# Side-chain changes in a nanobody against a succinylglutamate desuccinylase/aspartoacylase family protein

A tryptophan on a β-strand offered a broad aromatic surface at the modelled binding site of the target, a succinylglutamate desuccinylase/aspartoacylase family protein from Enterobacterales. The binder was a 117-residue nanobody (VHH), numbered here sequentially and not by an antibody scheme. All structures and shifts in binding were computed, and none was checked by experiment.

Target sequence: MRNLFAPSLINTASQPADPSLQVFIPAGGNLLSPGDGWFEPVVEIGDEVQAGDLAGWLHRLSEPEAIPQAIHFKVKGRVYSQRTFGATSQGNSLAVLVQNLSNKERS

Starting binder sequence: QLQLVESGGGLVQAGGSLRLSCTASGSTYLMGWFRQGPGKEREFVASIPWGGGGPYYVDSVKGRFTISRDNAKNTLYLQMNSLKSEDTAVYYCAAITNSHFHTWDHWGKGTRVTVSS

Computed backbone of the complex, before any changes:
């Protein structure tokens, strides 16, 4: 079950310092497969990523000699869930990013 | 230490072309181009795996830009055609040097592209 989509609120179990913080899935935060193949992730749950960072590799089984396609994150966030190494189809979720809802940024 | 050195930037009229180069001093796993326009955040443009494989482009440059590599010269290229004023930016070469990394861990100093209308 990986369908936590549309803007949604997700309470994380890992909020030790500020339990009132919540997370949401930003626009573009559900990273979808561009095709059928075998997904090889390069991130882990909890990793912080920036737009353009590498999410993994899509190996197209219809072209076994082709070199895999790099899949890039479209927005920044924290990896909340990800597809394990394995088969995927076009439109399947490869990873879901979250951001904190707090607008009091210490930036 | 890995060094990335860009060249090929300059002033060009809209509709024109430029070719950027980036020479790497060592091994990389994935190379790519980012750009930062006036008053904008740095944005990803294109990537290509060093060992072969298909290039990736953001939608705004598909069909106009071509990323390529010359393994013998350890050099990454970006051919930019049909340039528009919104392509004006400092273009940065970047690399991921380890298959376990998801972040771009090496950056060049950038080369400036100015597209005049």
């Amino acid at each position: 079950m990986r369908n936590l989509f549309a803007p949604s609120l997700i309470n994380t179990a890992s909020q030790p310092a500020d339990p009132s913080l919540q997370v949401f899935i930003p626009a573009g935060g559900n990273l979808l497969s561009p095709g059928d193949g075998w997904f090889e992730p390069v991130v882990e749950i909890g990793d912080e990523v920036q737009a353009g960072d590498l999410a993994g590799w899509l190996h197209r089984l219809s072209e076994p000699e082709a070199i895999p396609q790099a899949i890039h994150f479209k927005v920044k966030g924290r990896v909340y869930s990800q597809r394990t190494f394995g088969a995927t189809s076009q439109g399947n979720s490869l990873a879901v990013l979250v951001q904190n809802l707090s607008n009091k940024e210490r930036s | 230490q890995l060094q990335l050195v860009e060249s090929g930037g300059g002033l060009v009229q809209a509709g024109g072309s430029l070719r950027l180069s980036c020479t790497a001093s060592g091994s990389t796993y994935l190379m790519g181009w980012f750009r930062q326009g006036p008053g904008k955040e740095r944005e990803f443009v294109a990537s290509i795996p060093w060992g072969g494989g298909g290039p990736y482009y953001v939608d705004s440059v598909k069909g106009r830009f071509t990323i390529s590599r010359d393994n013998a010269k350890n050099t990454l290229y970006l051919q930019m055609n049909s340039l528009k004023s919104e392509d004006t930016a400092v273009y940065y070469c970047a690399a991921i040097t380890n298959s376990h990394f998801h972040t771009w861990d090496h950056w060049g100093k950038g080369t400036r592209v100015t597209v005049s209308s």

In the starting model, binder Tyr29 and Pro49 rested on that tryptophan, Trp57. Target His72 was surrounded by binder Phe44, Ser47, Tyr56 and Trp104, while target Leu54 met binder Leu30, Ile96 and His102. Each trial was built on and compared with the best design up to that point, called the reference.

## His102 to Tyr

The His102 to Tyr variant of the binder was predicted to lose much of its affinity. The histidine had lain against target Val43 and Asp47, with a main-chain hydrogen bond to the backbone of target Leu54. The variant could not be placed reliably on the target, possibly because the longer ring did not fit while the backbones stayed paired.

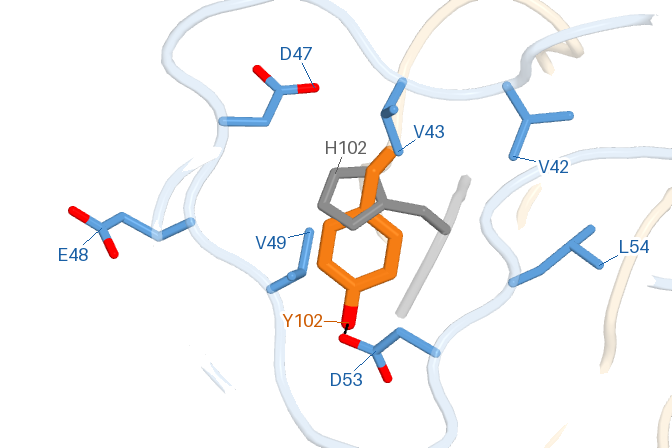
Binder His102 (gray) to Tyr (orange), with target residues including Val43, Asp47 and Leu54 in blue. Throughout, dashed lines are the polar contacts of just the one model drawn; the description keeps to bonds found in a majority of the models.

## Pro49 to Tyr

Changing binder Pro49 to Tyr made predicted binding far weaker. Proline had set its compact ring against target Trp57, a common pairing with aromatic side chains. Tyrosine gave no dependable complex and may have been too bulky for this space.

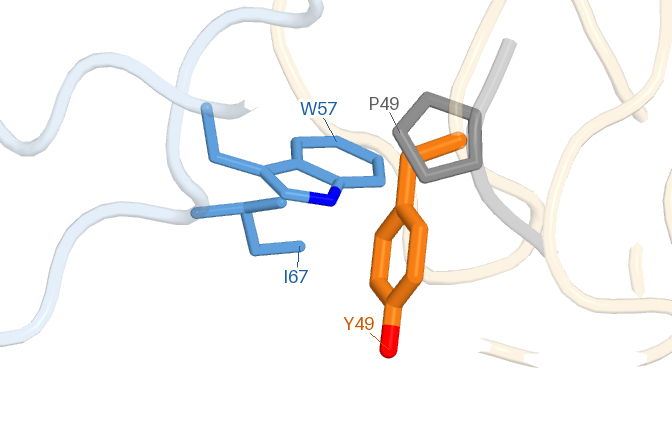
Binder Pro49 to Tyr, with target Trp57 and Ile67.

## Ile96 to Ala and Trp104 to Tyr

Within the binder, the Ile96 to Ala and Trp104 to Tyr changes greatly decreased computed affinity. Ile96 had covered target Leu54, while Trp104 had contacted target His72 and hydrogen-bonded to the backbone of target Gly52. The variant's binding mode was uncertain. Both changes removed nonpolar surface, but their effects could not be separated.

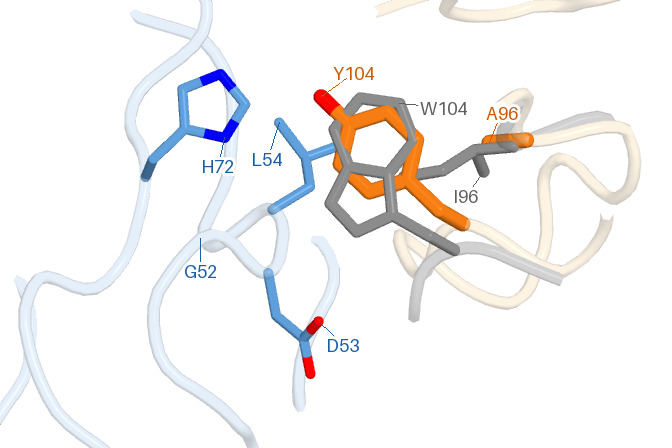
Binder Ile96 to Ala and Trp104 to Tyr, overlaid on the reference pose, with target Gly52, Asp53, Leu54 and His72.

## Tyr29 to Ile and Gly54 to Pro

In this binder, Tyr29 to Ile with Gly54 to Pro strongly boosted predicted binding. Isoleucine kept the tyrosine's contact with target Trp57, and proline reached target Gln69, where glycine had made no lasting contact. Proline may also have stiffened its glycine-rich loop, although neither change could be credited alone. Both were carried into the new reference.

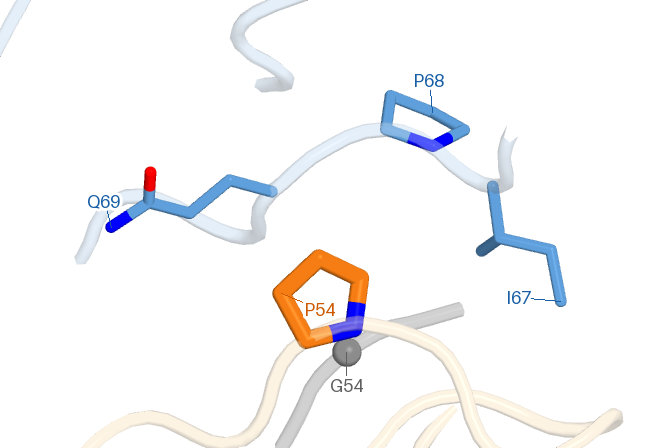
Binder Gly54 to Pro, with target Ile67, Pro68 and Gln69.

## Thr103 to Gly

Binder Thr103 to Gly was predicted to disfavor complex formation. Both residues only grazed target Asp53, so the contacts did not explain the loss. Glycine may have loosened the backbone between binder His102 and Trp104, and threonine was retained.

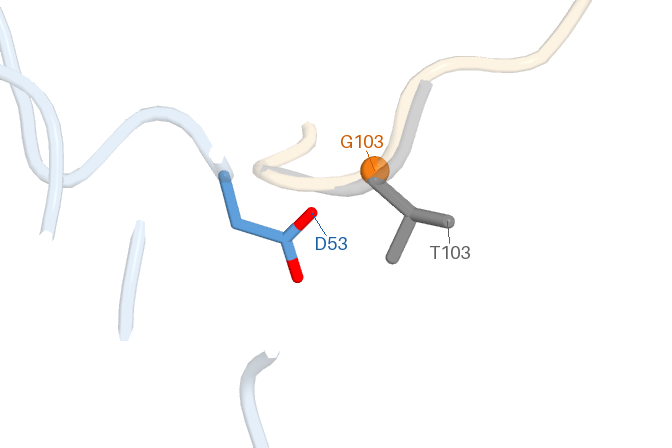
Binder Thr103 to Gly, with target Asp53.

## His102 to Tyr alongside Ile29 and Pro54

The His102 to Tyr variant of the updated reference lost much of its modelled affinity. Here the histidine had nestled among target Val43, Asp47, Val49, Asp53 and Leu54, keeping its backbone hydrogen bond to Leu54. Tyrosine again yielded no reliable complex, suggesting that this partly acidic, partly nonpolar pocket suited the smaller imidazole ring.

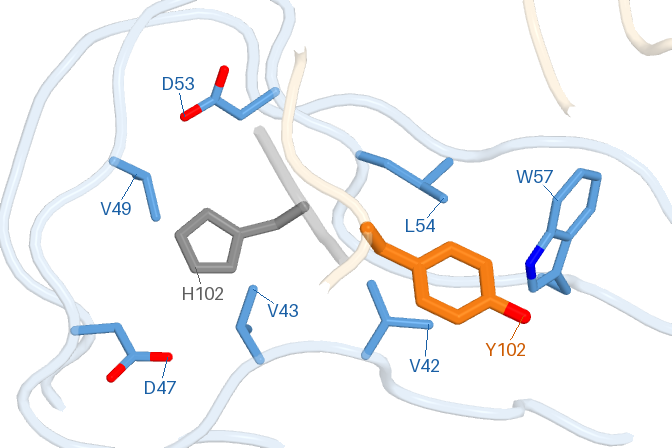
Binder His102 to Tyr, with target residues including Val43, Asp47, Val49, Asp53 and Leu54.

## Tyr56 to Pro

Changing binder Tyr56 to Pro made computed binding much weaker. The tyrosine had leaned on target His72, whereas the variant had no well-defined position on the target. Proline removes both the aromatic ring and the backbone amide hydrogen, so lost packing or a distorted strand could have been responsible.

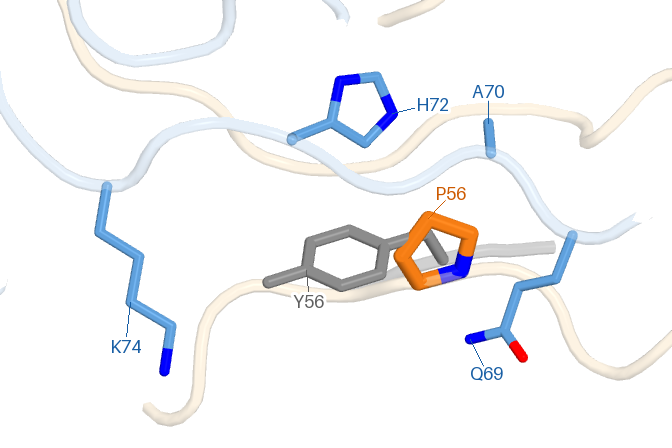
Binder Tyr56 to Pro, overlaid on the reference pose, with target Gln69, Ala70, His72 and Lys74.

## Ser99 to Trp

Within the binder, the Ser99 to Trp change sharply decreased predicted affinity. Serine had made a backbone hydrogen bond to target Trp57, and its replacement left the complex unresolved. Such a bond needs no particular side chain, but a wide, rigid indole may have prevented the close approach it requires.

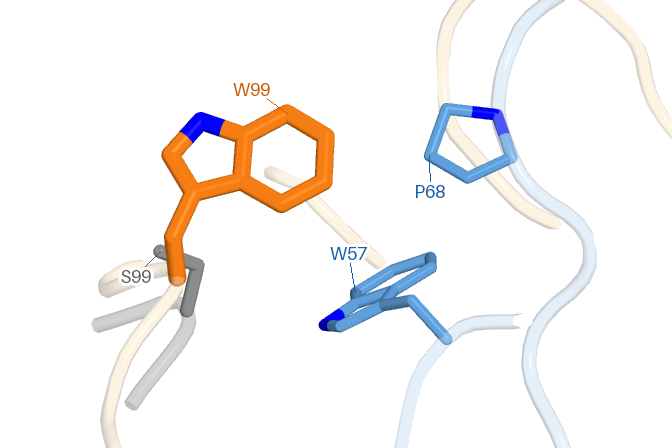
Binder Ser99 to Trp, with target Trp57 and Pro68.

## Thr28 to Pro and Phe101 to Pro

In this binder, Thr28 to Pro with Phe101 to Pro greatly reduced modelled binding. Thr28 had made no persistent contact, and Phe101 had only brushed target Val42 and Leu54, yet no trustworthy complex emerged for the variant. Either proline might have bent its loop, with the one at position 101 lying directly beside binder His102.

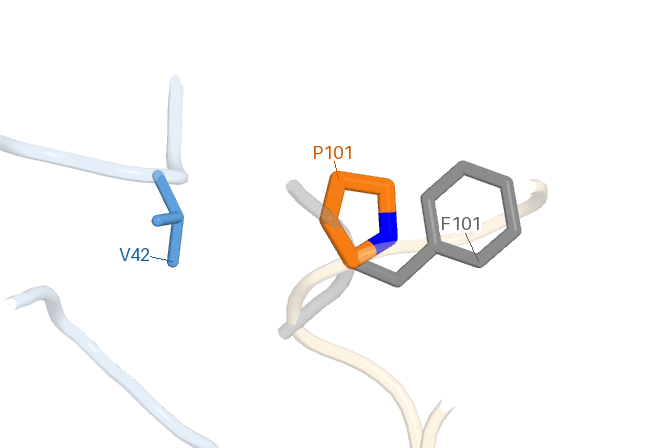
Binder Phe101 to Pro, with target Val42.

## Ser47 to Gln

Binder Ser47 to Gln was expected to strongly disfavor complex formation. Serine had hydrogen-bonded to target His72, and the variant could not be positioned with confidence. Glutamine also forms hydrogen bonds, but it was probably too long for a space ringed by the binder's aromatic side chains.

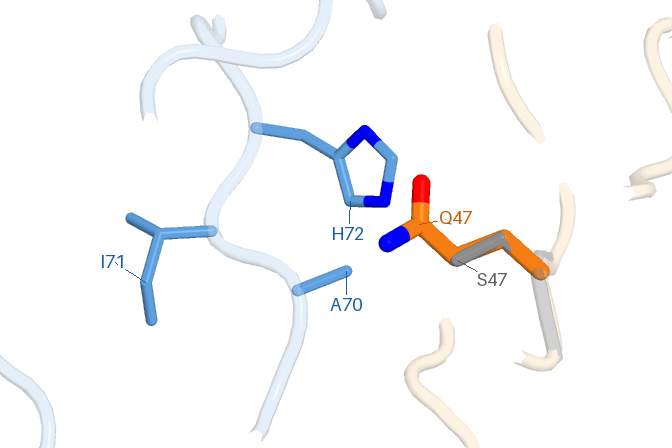
Binder Ser47 to Gln, overlaid on the reference pose, with target Ala70, Ile71 and His72.

## Ser99 to Lys

The Ser99 to Lys variant of the binder gained predicted affinity and became the reference. The backbone hydrogen bond to target Trp57 was present before and after, so it did not account for the gain. Unlike tryptophan, lysine is slender, flexible and positively charged, and it may have been attracted to nearby target Glu40 without crowding the site.

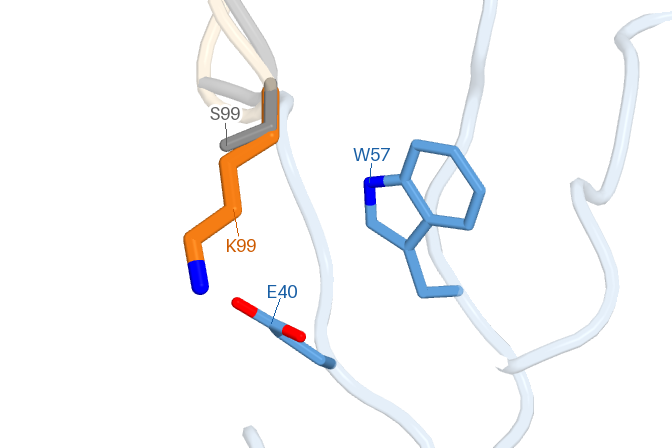
Binder Ser99 to Lys, with target Glu40 and Trp57.

## Gly51 to Leu

Changing binder Gly51 to Leu made essentially no difference to computed binding. Leucine, like glycine, only skimmed target Ile67, so its added nonpolar surface apparently went unused. Elsewhere, binder His102 lost its contact with target Val49. The reference kept glycine.

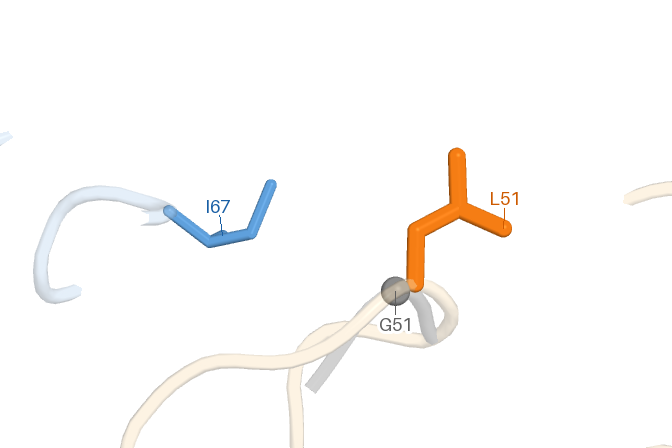
Binder Gly51 to Leu, with target Ile67.

## Ser47 to Gly

Within the binder, the Ser47 to Gly change greatly decreased expected affinity. It removed the hydroxyl available for hydrogen bonding to target His72, and no convincing binding mode remained. Together with the glutamine result, this suggested a need for a polar group on a short side chain.

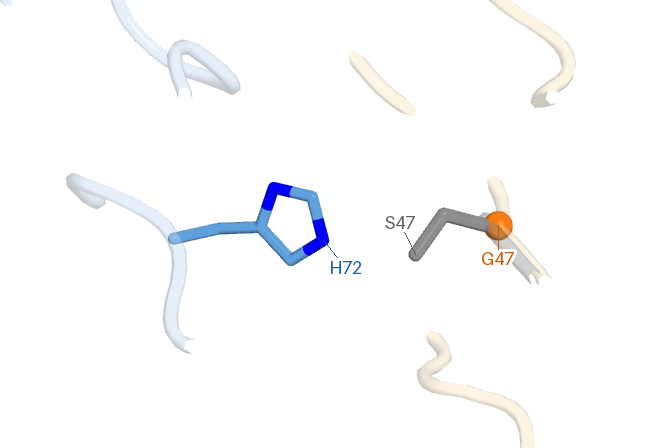
Binder Ser47 to Gly, overlaid on the reference pose, with target His72.

## Leu30 to Trp and Lys99 to Ser

In this binder, Leu30 to Trp with Lys99 to Ser severely reduced predicted binding. In the reference, Leu30 had sat against target Trp57 and Ala70, and Lys99 had made the backbone hydrogen bond to Trp57. The variant could not be reliably placed. Restoring serine undid an earlier gain, but the otherwise identical design with Leu30 and Ser99 had formed a defined complex, which pointed to crowding by the new tryptophan.

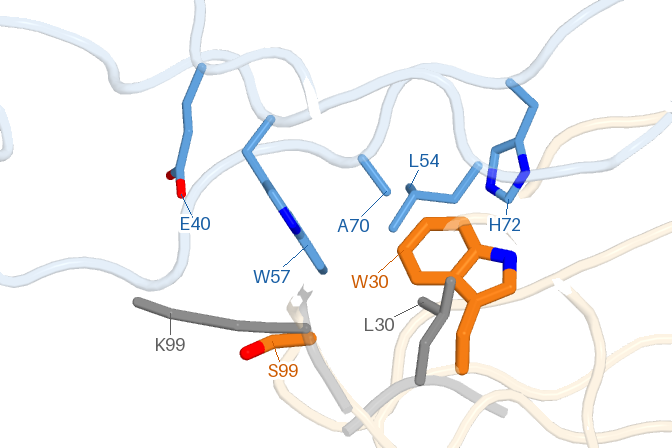
Binder Leu30 to Trp and Lys99 to Ser, with target residues including Glu40, Leu54, Trp57 and Ala70.

## Leu30 to Asp

Binder Leu30 to Asp strongly disfavored complex formation in the prediction. Leucine's contacts with target Trp57 and Ala70 gave way to an uncertain arrangement of the two proteins. Aspartate is shorter and charged, and burying it against these largely nonpolar side chains would probably have been costly.

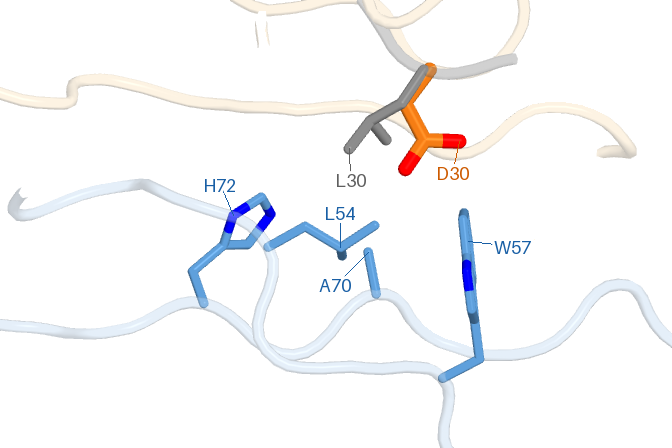
Binder Leu30 to Asp, overlaid on the reference pose, with target Leu54, Trp57, Ala70 and His72.

## Ile29 to Lys

The Ile29 to Lys variant of the binder gained computed affinity and became the reference. Isoleucine had pressed against target Trp57, whereas lysine made only glancing contact, so packing did not explain the improvement. Lysine may have been better solvated here, or drawn toward the site's acidic residues from a distance.

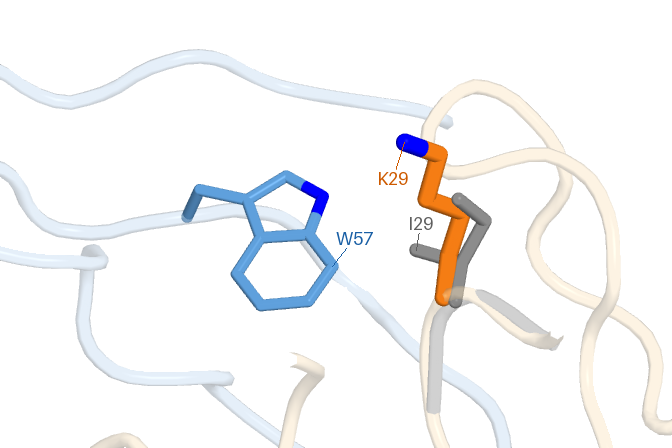
Binder Ile29 to Lys, with target Trp57.

## The design with Tyr29 to Lys, Gly54 to Pro and Ser99 to Lys

The best design of the series carried these three changes and was predicted to bind far more strongly than the starting design.

Final binder sequence: QLQLVESGGGLVQAGGSLRLSCTASGSTKLMGWFRQGPGKEREFVASIPWGGGPPYYVDSVKGRFTISRDNAKNTLYLQMNSLKSEDTAVYYCAAITNKHFHTWDHWGKGTRVTVSS

Its interface was modelled with confidence. Binder Lys99 formed a salt bridge with target Glu40 and lay against target Trp57 while keeping the backbone hydrogen bond. Binder Pro49 and Trp50 each contacted target Trp57 and Ile67, with Trp50 also reaching target Pro68. Binder Pro54 rested on target Pro68 and Gln69.

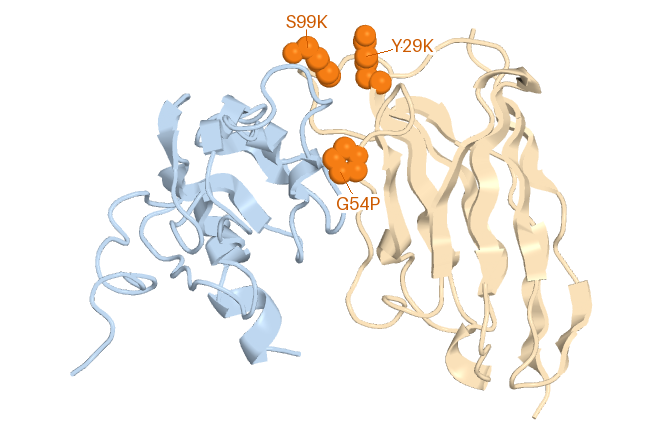
The whole final complex, with the target in pale blue, the binder in pale orange and the changed binder side chains Lys29, Pro54 and Lys99 as orange spheres.

## What the predictions favored for this target

Around target Trp57, the predictions favored closely fitted nonpolar side chains on the binder: a medium aliphatic residue at 30 and a compact proline at 49, accompanied by Trp50, which was never varied. Around target His72, they favored a short hydrogen-bonding serine at binder position 47 within an aromatic rim of Phe44, Tyr56 and Trp104, although only Tyr56 of that rim was changed alone. Along target Gly52 to Leu54, the preferred designs kept binder Ile96 for packing, Trp104 for its hydrogen bond, and histidine at 102 to fill the adjoining pocket while pairing backbones.

Flexible, positively charged lysines were favored at binder positions 99, within reach of target Glu40, and 29. Proline at binder position 54 was supported only as part of a paired change. The changes to avoid in the binder were larger aromatics at 30, 49, 99 and 102, a negative charge at 30, a longer or absent side chain at 47, and shrinking 96 and 104 together. The predictions also disfavored several changes likely to disturb its backbone: proline at 56, prolines at 28 and 101 together, and glycine at 103.